Target: MSSENTELRKAGLKVTLPRVKIFNILQTTSEDHHLSAEDVYRKLLESGDDVGLATVYRVLTQFEAAGLVLRHNFEGGHAVFEMAGEEHHDHMVCTETSKVIEFYDSVIEERQRAIAEEHGYDLVDHSLILYVKPRKN
Starting binder: SPRVRRLRERLDRLEREFRASEGTEDELAYFAFQILNILLEFIQATGLGRDPRVKALAAKLRSVFDNGDFHYPTIRELFRQANAILDAQ

Predicted structure:
Amino acid sequence: MSSENTELRKAGLKVTLPRVKIFNILQTTSEDHHLSAEDVYRKLLESGDDVGLATVYRVLTQFEAAGLVLRHNFEGGHAVFEMAGEEHHDHMVCTETSKVIEFYDSVIEERQRAIAEEHGYDLVDHSLILYVKPRKN
Amino acid sequence: SPRVRRLRERLDRLEREFRASEGTEDELAYFAFQILNILLEFIQATGLGRDPRVKALAAKLRSVFDNGDFHYPTIRELFRQANAILDAQ
Repeated sequence: MSSENTELRKAGLKVTLPRVKIFNILQTTSEDHHLSAEDVYRKLLESGDDVGLATVYRVLTQFEAAGLVLRHNFEGGHAVFEMAGEEHHDHMVCTETSKVIEFYDSVIEERQRAIAEEHGYDLVDHSLILYVKPRKN
Repeated sequence: SPRVRRLRERLDRLEREFRASEGTEDELAYFAFQILNILLEFIQATGLGRDPRVKALAAKLRSVFDNGDFHYPTIRELFRQANAILDAQ
């Protein structure tokens, strides 16, 4: 019994071959952690899988609604997906290449919490996106 | 707002592409997906996630993706609703 089947059933989704294949791609892609729908489709084509692009969009949207994946909508219409339940991180987006870089900085995290406390609130969550371009020396 | 103006420009370009398309299922799903992305970015930029028209479009998009309802009249209606939201800005 595959872990994909178990995770899909726990999320209330029927197990189908396209869902298993797409879940596996998201689960095993560790070098980037962030895939667009087109990236997922490209990986399916590379594997010789016969899954249409409409199915990829539908399955990713269903996974996000079911809480299996997180969607990040960056300015300019670039949407990427990653597995839910990963450790907290923030994002940089390169405006020239659309490359997404995850980062974590404890000083930023502590300062954000402190700002909320200074205004009489407890910080519950945040989302930080830095739009960047390559440096020119 | 510059961010909302850019969303209007994206929606207009996307709609021109839709009208020029052959209307294959993959193309129609792409348009639905891009309208969803525009709506989510609109909510983020404006905070209008509770606006009745925004909620109605979000619910329609959910239904479309849940049912795989990628048909030309359906996508045309999504564009009409998205335009109505952005025209109000």

The target is the ferric uptake regulator from Pseudomonadota, a protein that switches genes in response to iron. The binder is a small bundle of helices. What we say here about structures and binding is inferred by computation; none of it has been observed in an experiment.

Where does the binder sit? Mostly, its second helix lies against the target. Near the start of that helix, the binder's Glu25, Asp26 and Ala29 meet the target's Leu53 and Ala54. In the middle, Tyr30 and Phe33 reach the target's Tyr57, and Phe33 also touches Ala37 and Phe81. Further along, Leu36, Asn37 and Leu40 meet the target's Arg71, with Leu40 touching Asn73 too. Two other helices help: Arg6 on helix 1 forms a salt bridge with the target's Glu75, and Phe65 on helix 3 packs against Tyr57 and Thr61. This starting design is our first parent, and each candidate is compared with the parent of its moment.

## Ala29 to Met

What is the expected binding outcome of Ala29 to Met, relative to the parent? Likely impaired, so the parent stays. In the parent, Ala29 on helix 2 rests its small side chain against the target's Ala54. The model doesn't settle on a reliable position for Met29, so we can't name a replacement contact. A plausible reason is size: Met is much longer than Ala, at a spot where a small residue already fits.

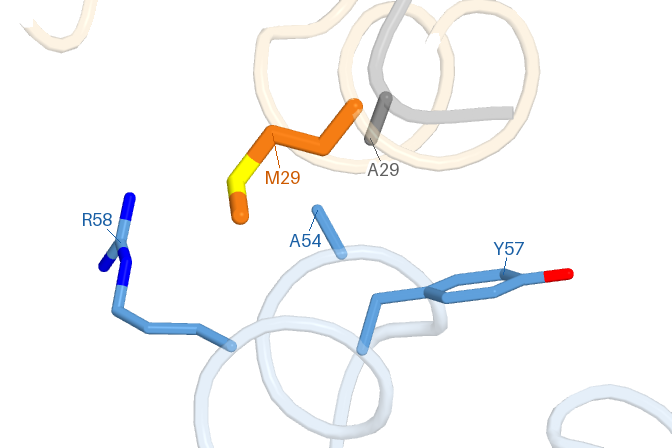
Ala29 to Met, with the old side chain in gray, the new one in orange, and the target's Ala54, Tyr57 and Arg58 in blue. Dashes in these pictures mark polar contacts in a single prediction; the text follows the consensus of the predictions, so the two can differ.

## Asn37 to Ile

Is the Asn37 to Ile candidate predicted to bind the target more strongly? No, it appears to bind more weakly, and the parent is kept. Asn37, on helix 2, hydrogen-bonds to the target's Arg71. Ile37 has no dependable modelled placement. Its side chain is purely hydrocarbon and can't form that hydrogen bond, which probably accounts for at least part of the predicted loss.

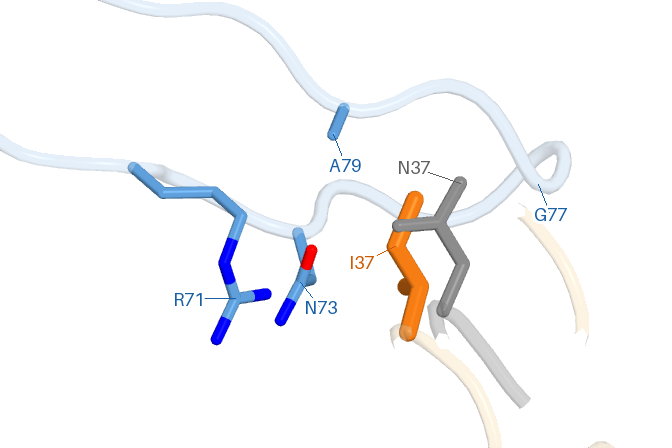
Asn37 to Ile, shown near the target's Arg71, Asn73, Gly77 and Ala79.

## Asn37 to Thr

Suppose position 37 becomes Thr, which is polar. Should we expect the candidate to keep, gain or lose binding? It is likely to lose binding, and the parent stays in place. The contact at stake is the same hydrogen bond to the target's Arg71, and Thr37 isn't confidently placed either. Thr can hydrogen-bond, but it is shorter than Asn and lacks the amide group, so it may be a poor substitute here.

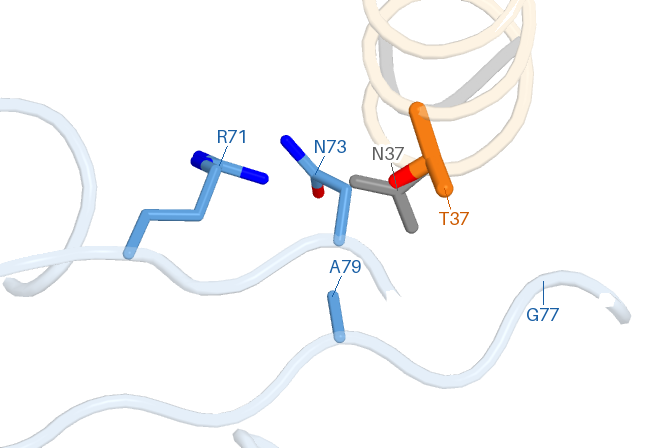
Asn37 to Thr, shown near the target's Arg71, Asn73, Gly77 and Ala79.

## Phe33 to Tyr

Does Phe33 to Tyr represent an improvement in binding to the target? Yes, and a large one by prediction, so this candidate becomes the parent. Position 33 is in the middle of helix 2. Before and after the mutation, the residue packs on the target's Ala37, Tyr57 and Phe81, so the listed contacts don't explain the gain. What we can say is that Tyr keeps the aromatic ring and adds a polar hydroxyl, which may suit this pocket better.

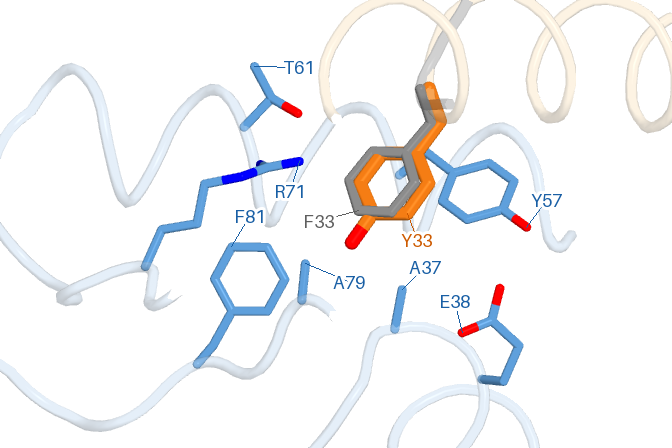
Phe33 to Tyr, shown among the target's Ala37, Tyr57, Thr61, Arg71 and Phe81.

## Leu40 to Tyr

Is predicted binding preserved, improved or reduced following Leu40 to Tyr? Improved, and the candidate is carried forward. Leu40, towards the far end of helix 2, packs on the target's Arg71 and Asn73. Tyr40 keeps both contacts and adds a hydrogen bond to the target's Glu64. That extra polar contact, which Leu can't make, is a reasonable explanation for the gain.

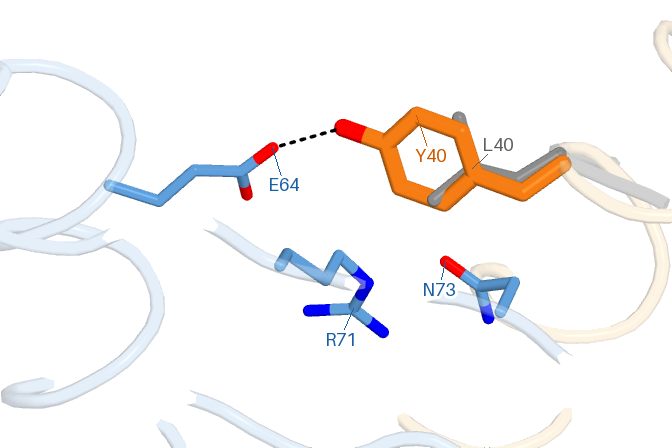
Leu40 to Tyr, shown beside the target's Glu64, Arg71 and Asn73.

## Glu41 to Gln

Were the binder to carry Glu41 to Gln, how would it fare against the parent? Likely worse, so the parent is unchanged. The side chain of Glu41, also on helix 2, hydrogen-bonds to the backbone of the target's Gly76 and Gly77. Gln41 gives that up and packs on the target's Asn73 instead, while neighbouring Asn37 loses a hydrogen bond to that same Asn73. Perhaps a polar amide gains little from a contact in which it forms no hydrogen bond.

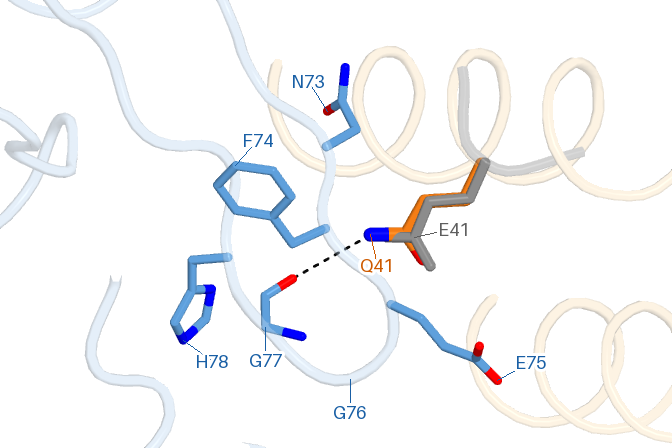
Glu41 to Gln, shown near the target's Asn73, Phe74, Glu75, Gly76 and Gly77.

## Gln34 to Asn with Glu41 to Gln

Now take two mutations together, Gln34 to Asn and Glu41 to Gln. What is the expected outcome relative to the parent? Likely impaired, and the parent remains. Position 34, on helix 2, has no steady contact with the target in either form. At position 41 we see the same exchange as before: the hydrogen bonds to the backbone of Gly76 and Gly77 give way to packing on Asn73, and Asn37 loses its hydrogen bond to Asn73. Glu41 to Gln is already predicted to be harmful alone, so the pair tells us little about Asn34, except that it doesn't visibly rescue the design.

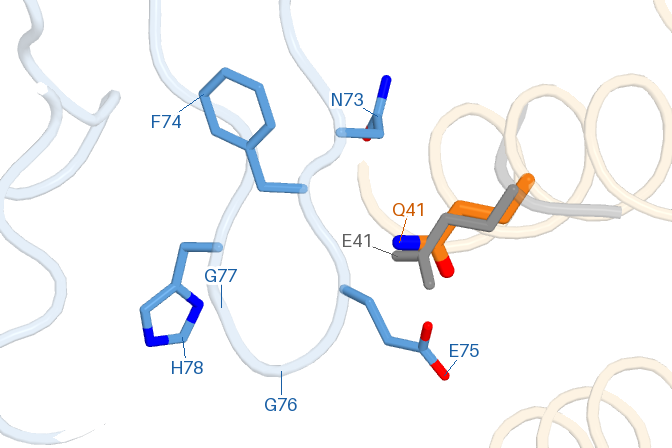
Glu41 to Gln from the paired candidate, shown near the target's Asn73, Phe74, Glu75, Gly76 and Gly77.

## Asp26 to Ala with Phe65 to Gln

Is the candidate with Asp26 to Ala and Phe65 to Gln predicted to bind more strongly? No, it appears to bind far more weakly, and the parent stays. On helix 2, Asp26 packs on the target's Leu53, and its side chain hydrogen-bonds to the backbone of Ala54. On helix 3, Phe65 packs on the target's Tyr57 and Thr61, while its own backbone hydrogen-bonds to Arg58. Neither new side chain is placed with confidence. The pair replaces both an acid and an aromatic ring, and we can't divide the blame between them.

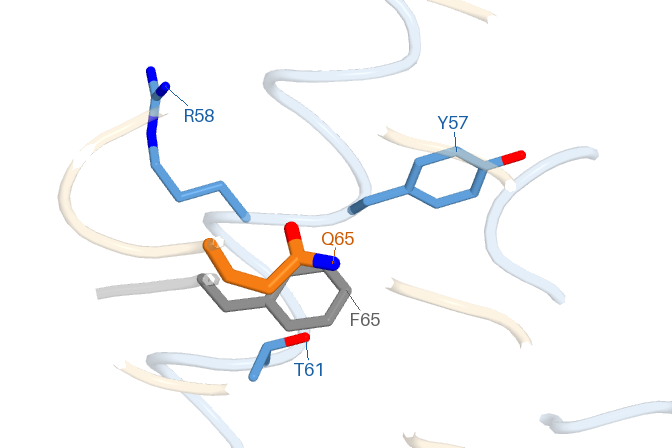
Phe65 to Gln from the paired candidate, shown near the target's Tyr57, Arg58 and Thr61.

## Tyr30 to Asn with Phe65 to Trp

With Tyr30 to Asn and Phe65 to Trp, would we expect binding to be kept, gained or lost? It is likely to be lost, by a large margin, so the parent holds. Tyr30 on helix 2 and Phe65 on helix 3 both pack on the target's Tyr57 in the parent, and neither replacement has a trustworthy position. One mutation removes an aromatic ring and the other enlarges one. Either could hurt, and this candidate doesn't separate them.

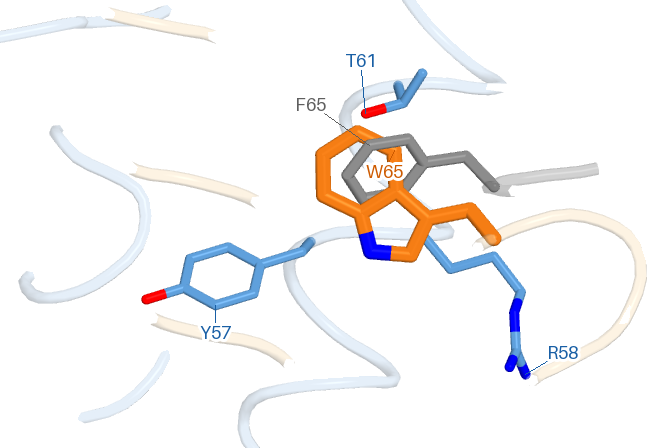
Phe65 to Trp from the paired candidate, shown near the target's Tyr57, Arg58 and Thr61.

## Gln44 to Leu with Phe65 to Leu

Does the combination of Gln44 to Leu and Phe65 to Leu represent an improvement? No, it is a predicted regression, and the parent is retained. The side chain of Gln44, late in helix 2, hydrogen-bonds to the backbone of the target's Asn73; Leu44 makes only slight contact there. Leu65 still packs on Thr61, but loses Tyr57 and the backbone hydrogen bond to Arg58. Elsewhere, Tyr40 loses its hydrogen bond to Glu64, Ala29 gains contact with Tyr57, and the backbone of the binder's Asp66 hydrogen-bonds to Gln62 instead of Arg58. The lost polar and aromatic contacts fit the result, though their shares remain unknown.

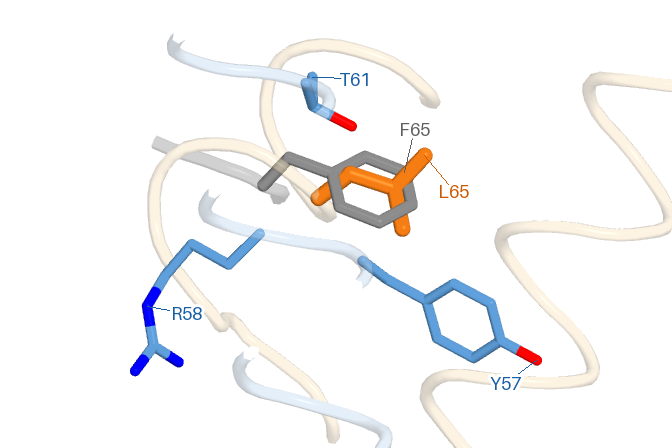
Phe65 to Leu from the paired candidate, shown near the target's Tyr57, Arg58 and Thr61.

## Tyr40 to Ser with Glu41 to Met

Is predicted binding preserved, improved or reduced following Tyr40 to Ser and Glu41 to Met? Improved, and this candidate becomes the parent. Ser40 gives up the hydrogen bond to the target's Glu64 and the packing on Arg71 and Asn73, but hydrogen-bonds to Arg71. Met41 gives up the hydrogen bonds to the backbone of Gly76 and Gly77, and packs on Asn73. Asn37 now packs on Asn73 rather than hydrogen-bonding to it. Met's nonpolar side chain may suit that packing, but the two mutations arrive together, so neither can claim the gain.

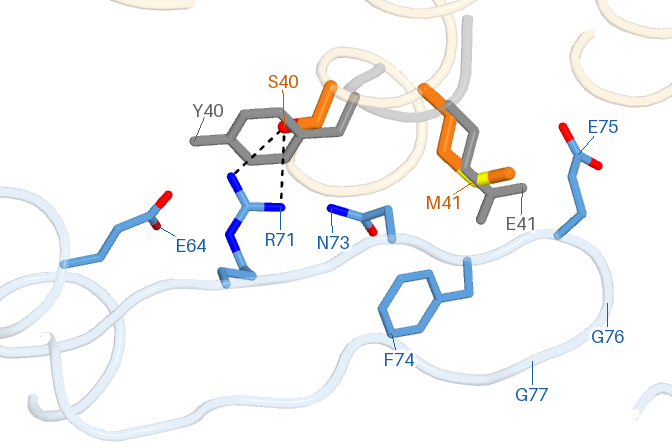
Tyr40 to Ser and Glu41 to Met, shown near the target's Glu64, Arg71, Asn73, Gly76 and Gly77.

## Phe65 to Asn

Were the binder to carry Phe65 to Asn alone, how would it fare? Likely far worse than the parent, which stays. The side chain of Asn65 hydrogen-bonds to the backbone of the target's Arg58, and it touches Arg58 and Thr61. What goes missing is the packing on Tyr57 and the hydrogen bond from the binder's own backbone. Glu25, Asp26 and Asn37 also lose packing contacts elsewhere. The likeliest reason is that a small polar side chain doesn't replace an aromatic one here.

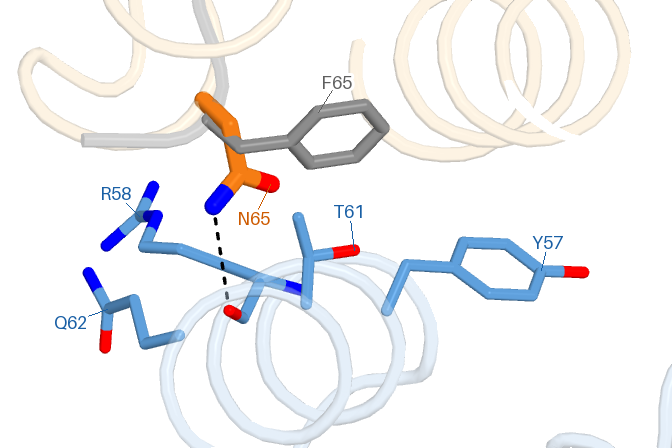
Phe65 to Asn, shown near the target's Tyr57, Arg58, Thr61 and Gln62.

## Asp26 to Glu

What outcome do we expect from Asp26 to Glu, which keeps the negative charge? Likely impaired relative to the parent, so it isn't carried forward. Locally, Glu26 seems to do more: it hydrogen-bonds to the backbone of both Leu53 and Ala54 in the target, and packs on both. Yet Glu25 loses its contact with Ala54, and Asn37 loses its contact with Asn73. Perhaps the extra length of Glu disturbs the fit, though the contacts leave that open.

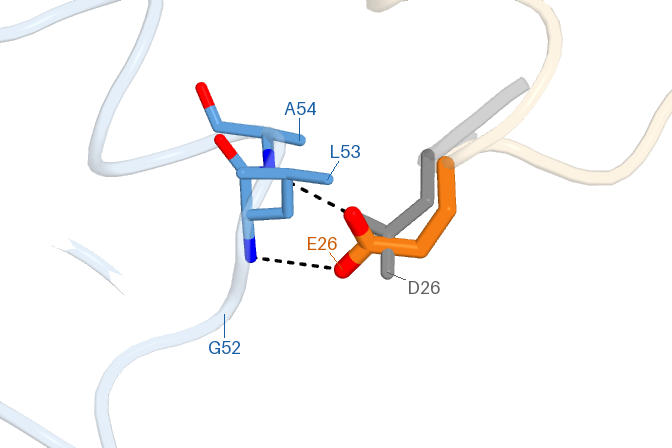
Asp26 to Glu, shown near the target's Gly52, Leu53 and Ala54.

## Phe65 to Asp

Is Phe65 to Asp predicted to bind the target more strongly? No, it appears to bind far more weakly, and the parent is unchanged. Phe65 packs on the target's Tyr57 and Thr61, and Asp65 has no reliable modelled position there. Asp is small and charged, so it offers no aromatic surface to either residue, a likely reason for the predicted loss.

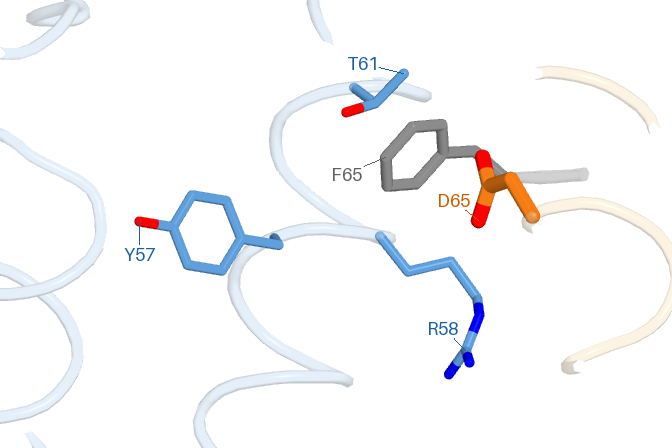
Phe65 to Asp, shown near the target's Tyr57, Arg58 and Thr61.

## Tyr33 to Gln

If Tyr33 becomes Gln, should we expect binding to be kept, gained or lost? Lost, most likely, and heavily; the parent stays. Tyr33 packs on the target's Ala37, Tyr57 and Phe81, whereas Gln33 can't be placed with confidence. Gln is polar but has no ring, which suggests that polarity alone isn't enough at this position.

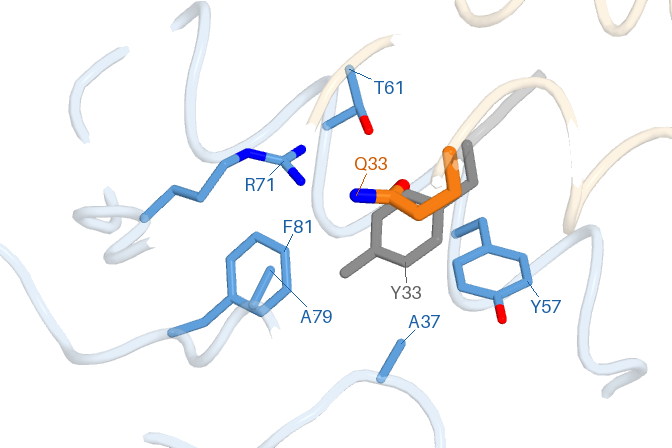
Tyr33 to Gln, shown among the target's Ala37, Tyr57, Thr61, Arg71 and Phe81.

## Ala29 to Arg

Does Ala29 to Arg represent an improvement in binding? No, it is a large predicted regression, and the parent is kept. Ala29 packs on the target's Ala54, and the model offers no firm position for Arg29. Arg is long and positively charged where the parent has a small, neutral residue, so its bulk, its charge or both may be at fault.

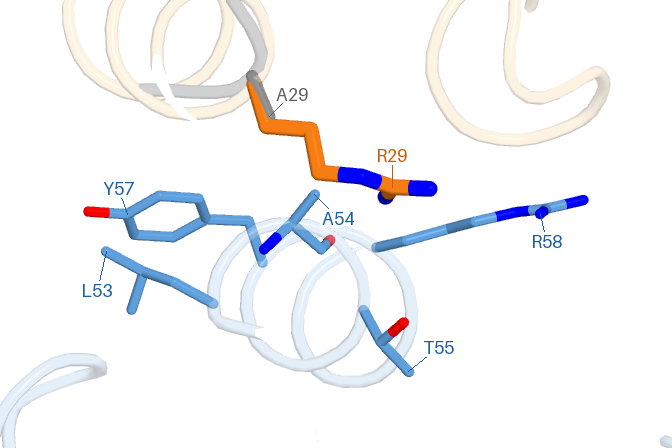
Ala29 to Arg, laid onto the earlier design's pose, near the target's Leu53, Ala54, Tyr57 and Arg58.

## Tyr33 to Trp

Is predicted binding preserved, improved or reduced following Tyr33 to Trp? Reduced, and by a wide margin, so the parent remains. Trp33 keeps the contacts with the target's Ala37, Tyr57 and Phe81 and adds Leu60. Around it, Ala29 gains contact with Tyr57, but Tyr30 loses its own, Asn37 loses Asn73, and Ser40 loses its hydrogen bond to Arg71. Trp is larger than Tyr, and that extra bulk may cost the neighbours more than it earns.

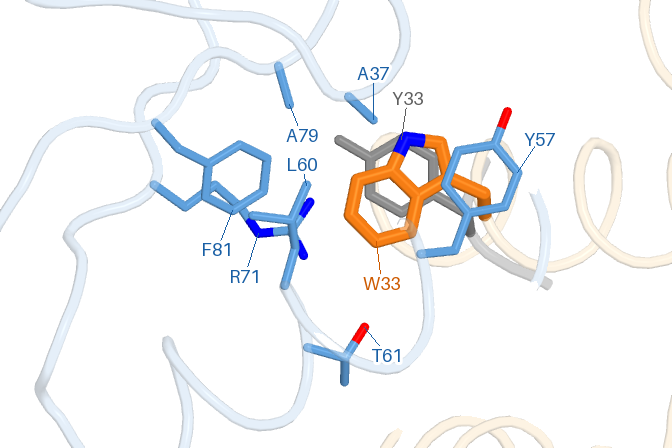
Tyr33 to Trp, shown among the target's Ala37, Tyr57, Leu60, Arg71 and Phe81.

## Ala29 to Lys

Were the binder to carry Ala29 to Lys, how would it fare against the parent? Likely far worse, and the parent stands. The contact between Ala29 and the target's Ala54 is what the mutation puts at risk, and Lys29 has no confident placement. Like Arg, Lys is long and positively charged, and either property could be responsible.

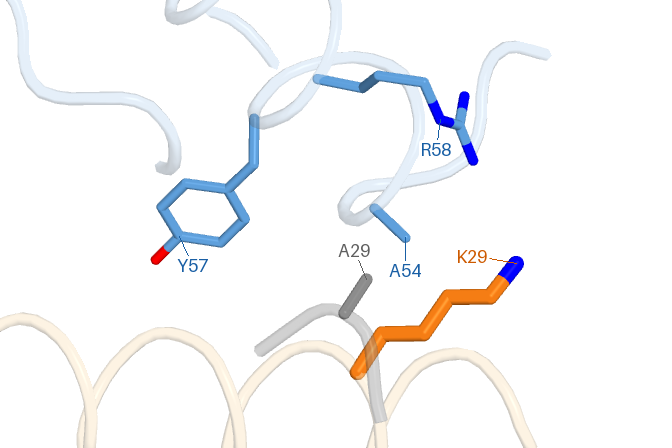
Ala29 to Lys, shown near the target's Ala54, Tyr57 and Arg58.

## What this target wants

The best design overall is therefore the candidate that brought in Ser40 and Met41, on top of Tyr33. It is predicted to bind far better than the starting design.

Final binder: SPRVRRLRERLDRLEREFRASEGTEDELAYFAYQILNILSMFIQATGLGRDPRVKALAAKLRSVFDNGDFHYPTIRELFRQANAILDAQ

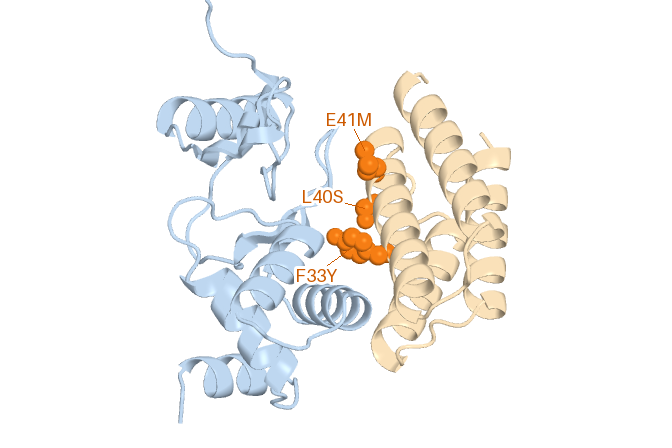
The whole final complex, with the target in pale blue, the binder in pale orange, and the side chains that differ from the start as orange spheres.

So what do the predictions favor? At position 33, an aromatic ring of moderate size: Tyr is expected to beat Phe, while ringless Gln and bulkier Trp both fall far behind. At position 65 they favor keeping Phe, which faces the target's Tyr57 and Thr61. Asn and Asp each look very harmful there alone; Gln, Trp and Leu also appear in weaker candidates, but always with a second mutation.

At position 29, beside the target's Ala54, small is favored: Met, Arg and Lys are all predicted to weaken binding. At position 26, Asp is preferred to the longer Glu, and its loss to Ala was seen only in a pair. At position 37, Asn is favored over Ile and Thr, consistent with its polar contact with the target's Arg71.

Positions 40 and 41 call for more caution. Tyr40 is predicted to improve on Leu40, and Ser40 with Met41 to improve further, but only as a pair. Gln41 looks unfavorable. Tyr30 and Gln44 were changed only alongside position 65, so their contacts are worth keeping, but their own importance is unproven. The same goes for the salt bridges from Arg3 and Arg6 to the target's Glu75, which no mutation tested.

What should we avoid, then? Long side chains at 29, the loss of the ring at 33 or 65, and extra bulk at 33. And one habit of thought: counting contacts. Glu26 and Trp33 both gain contacts locally, and both are still predicted to bind more weakly.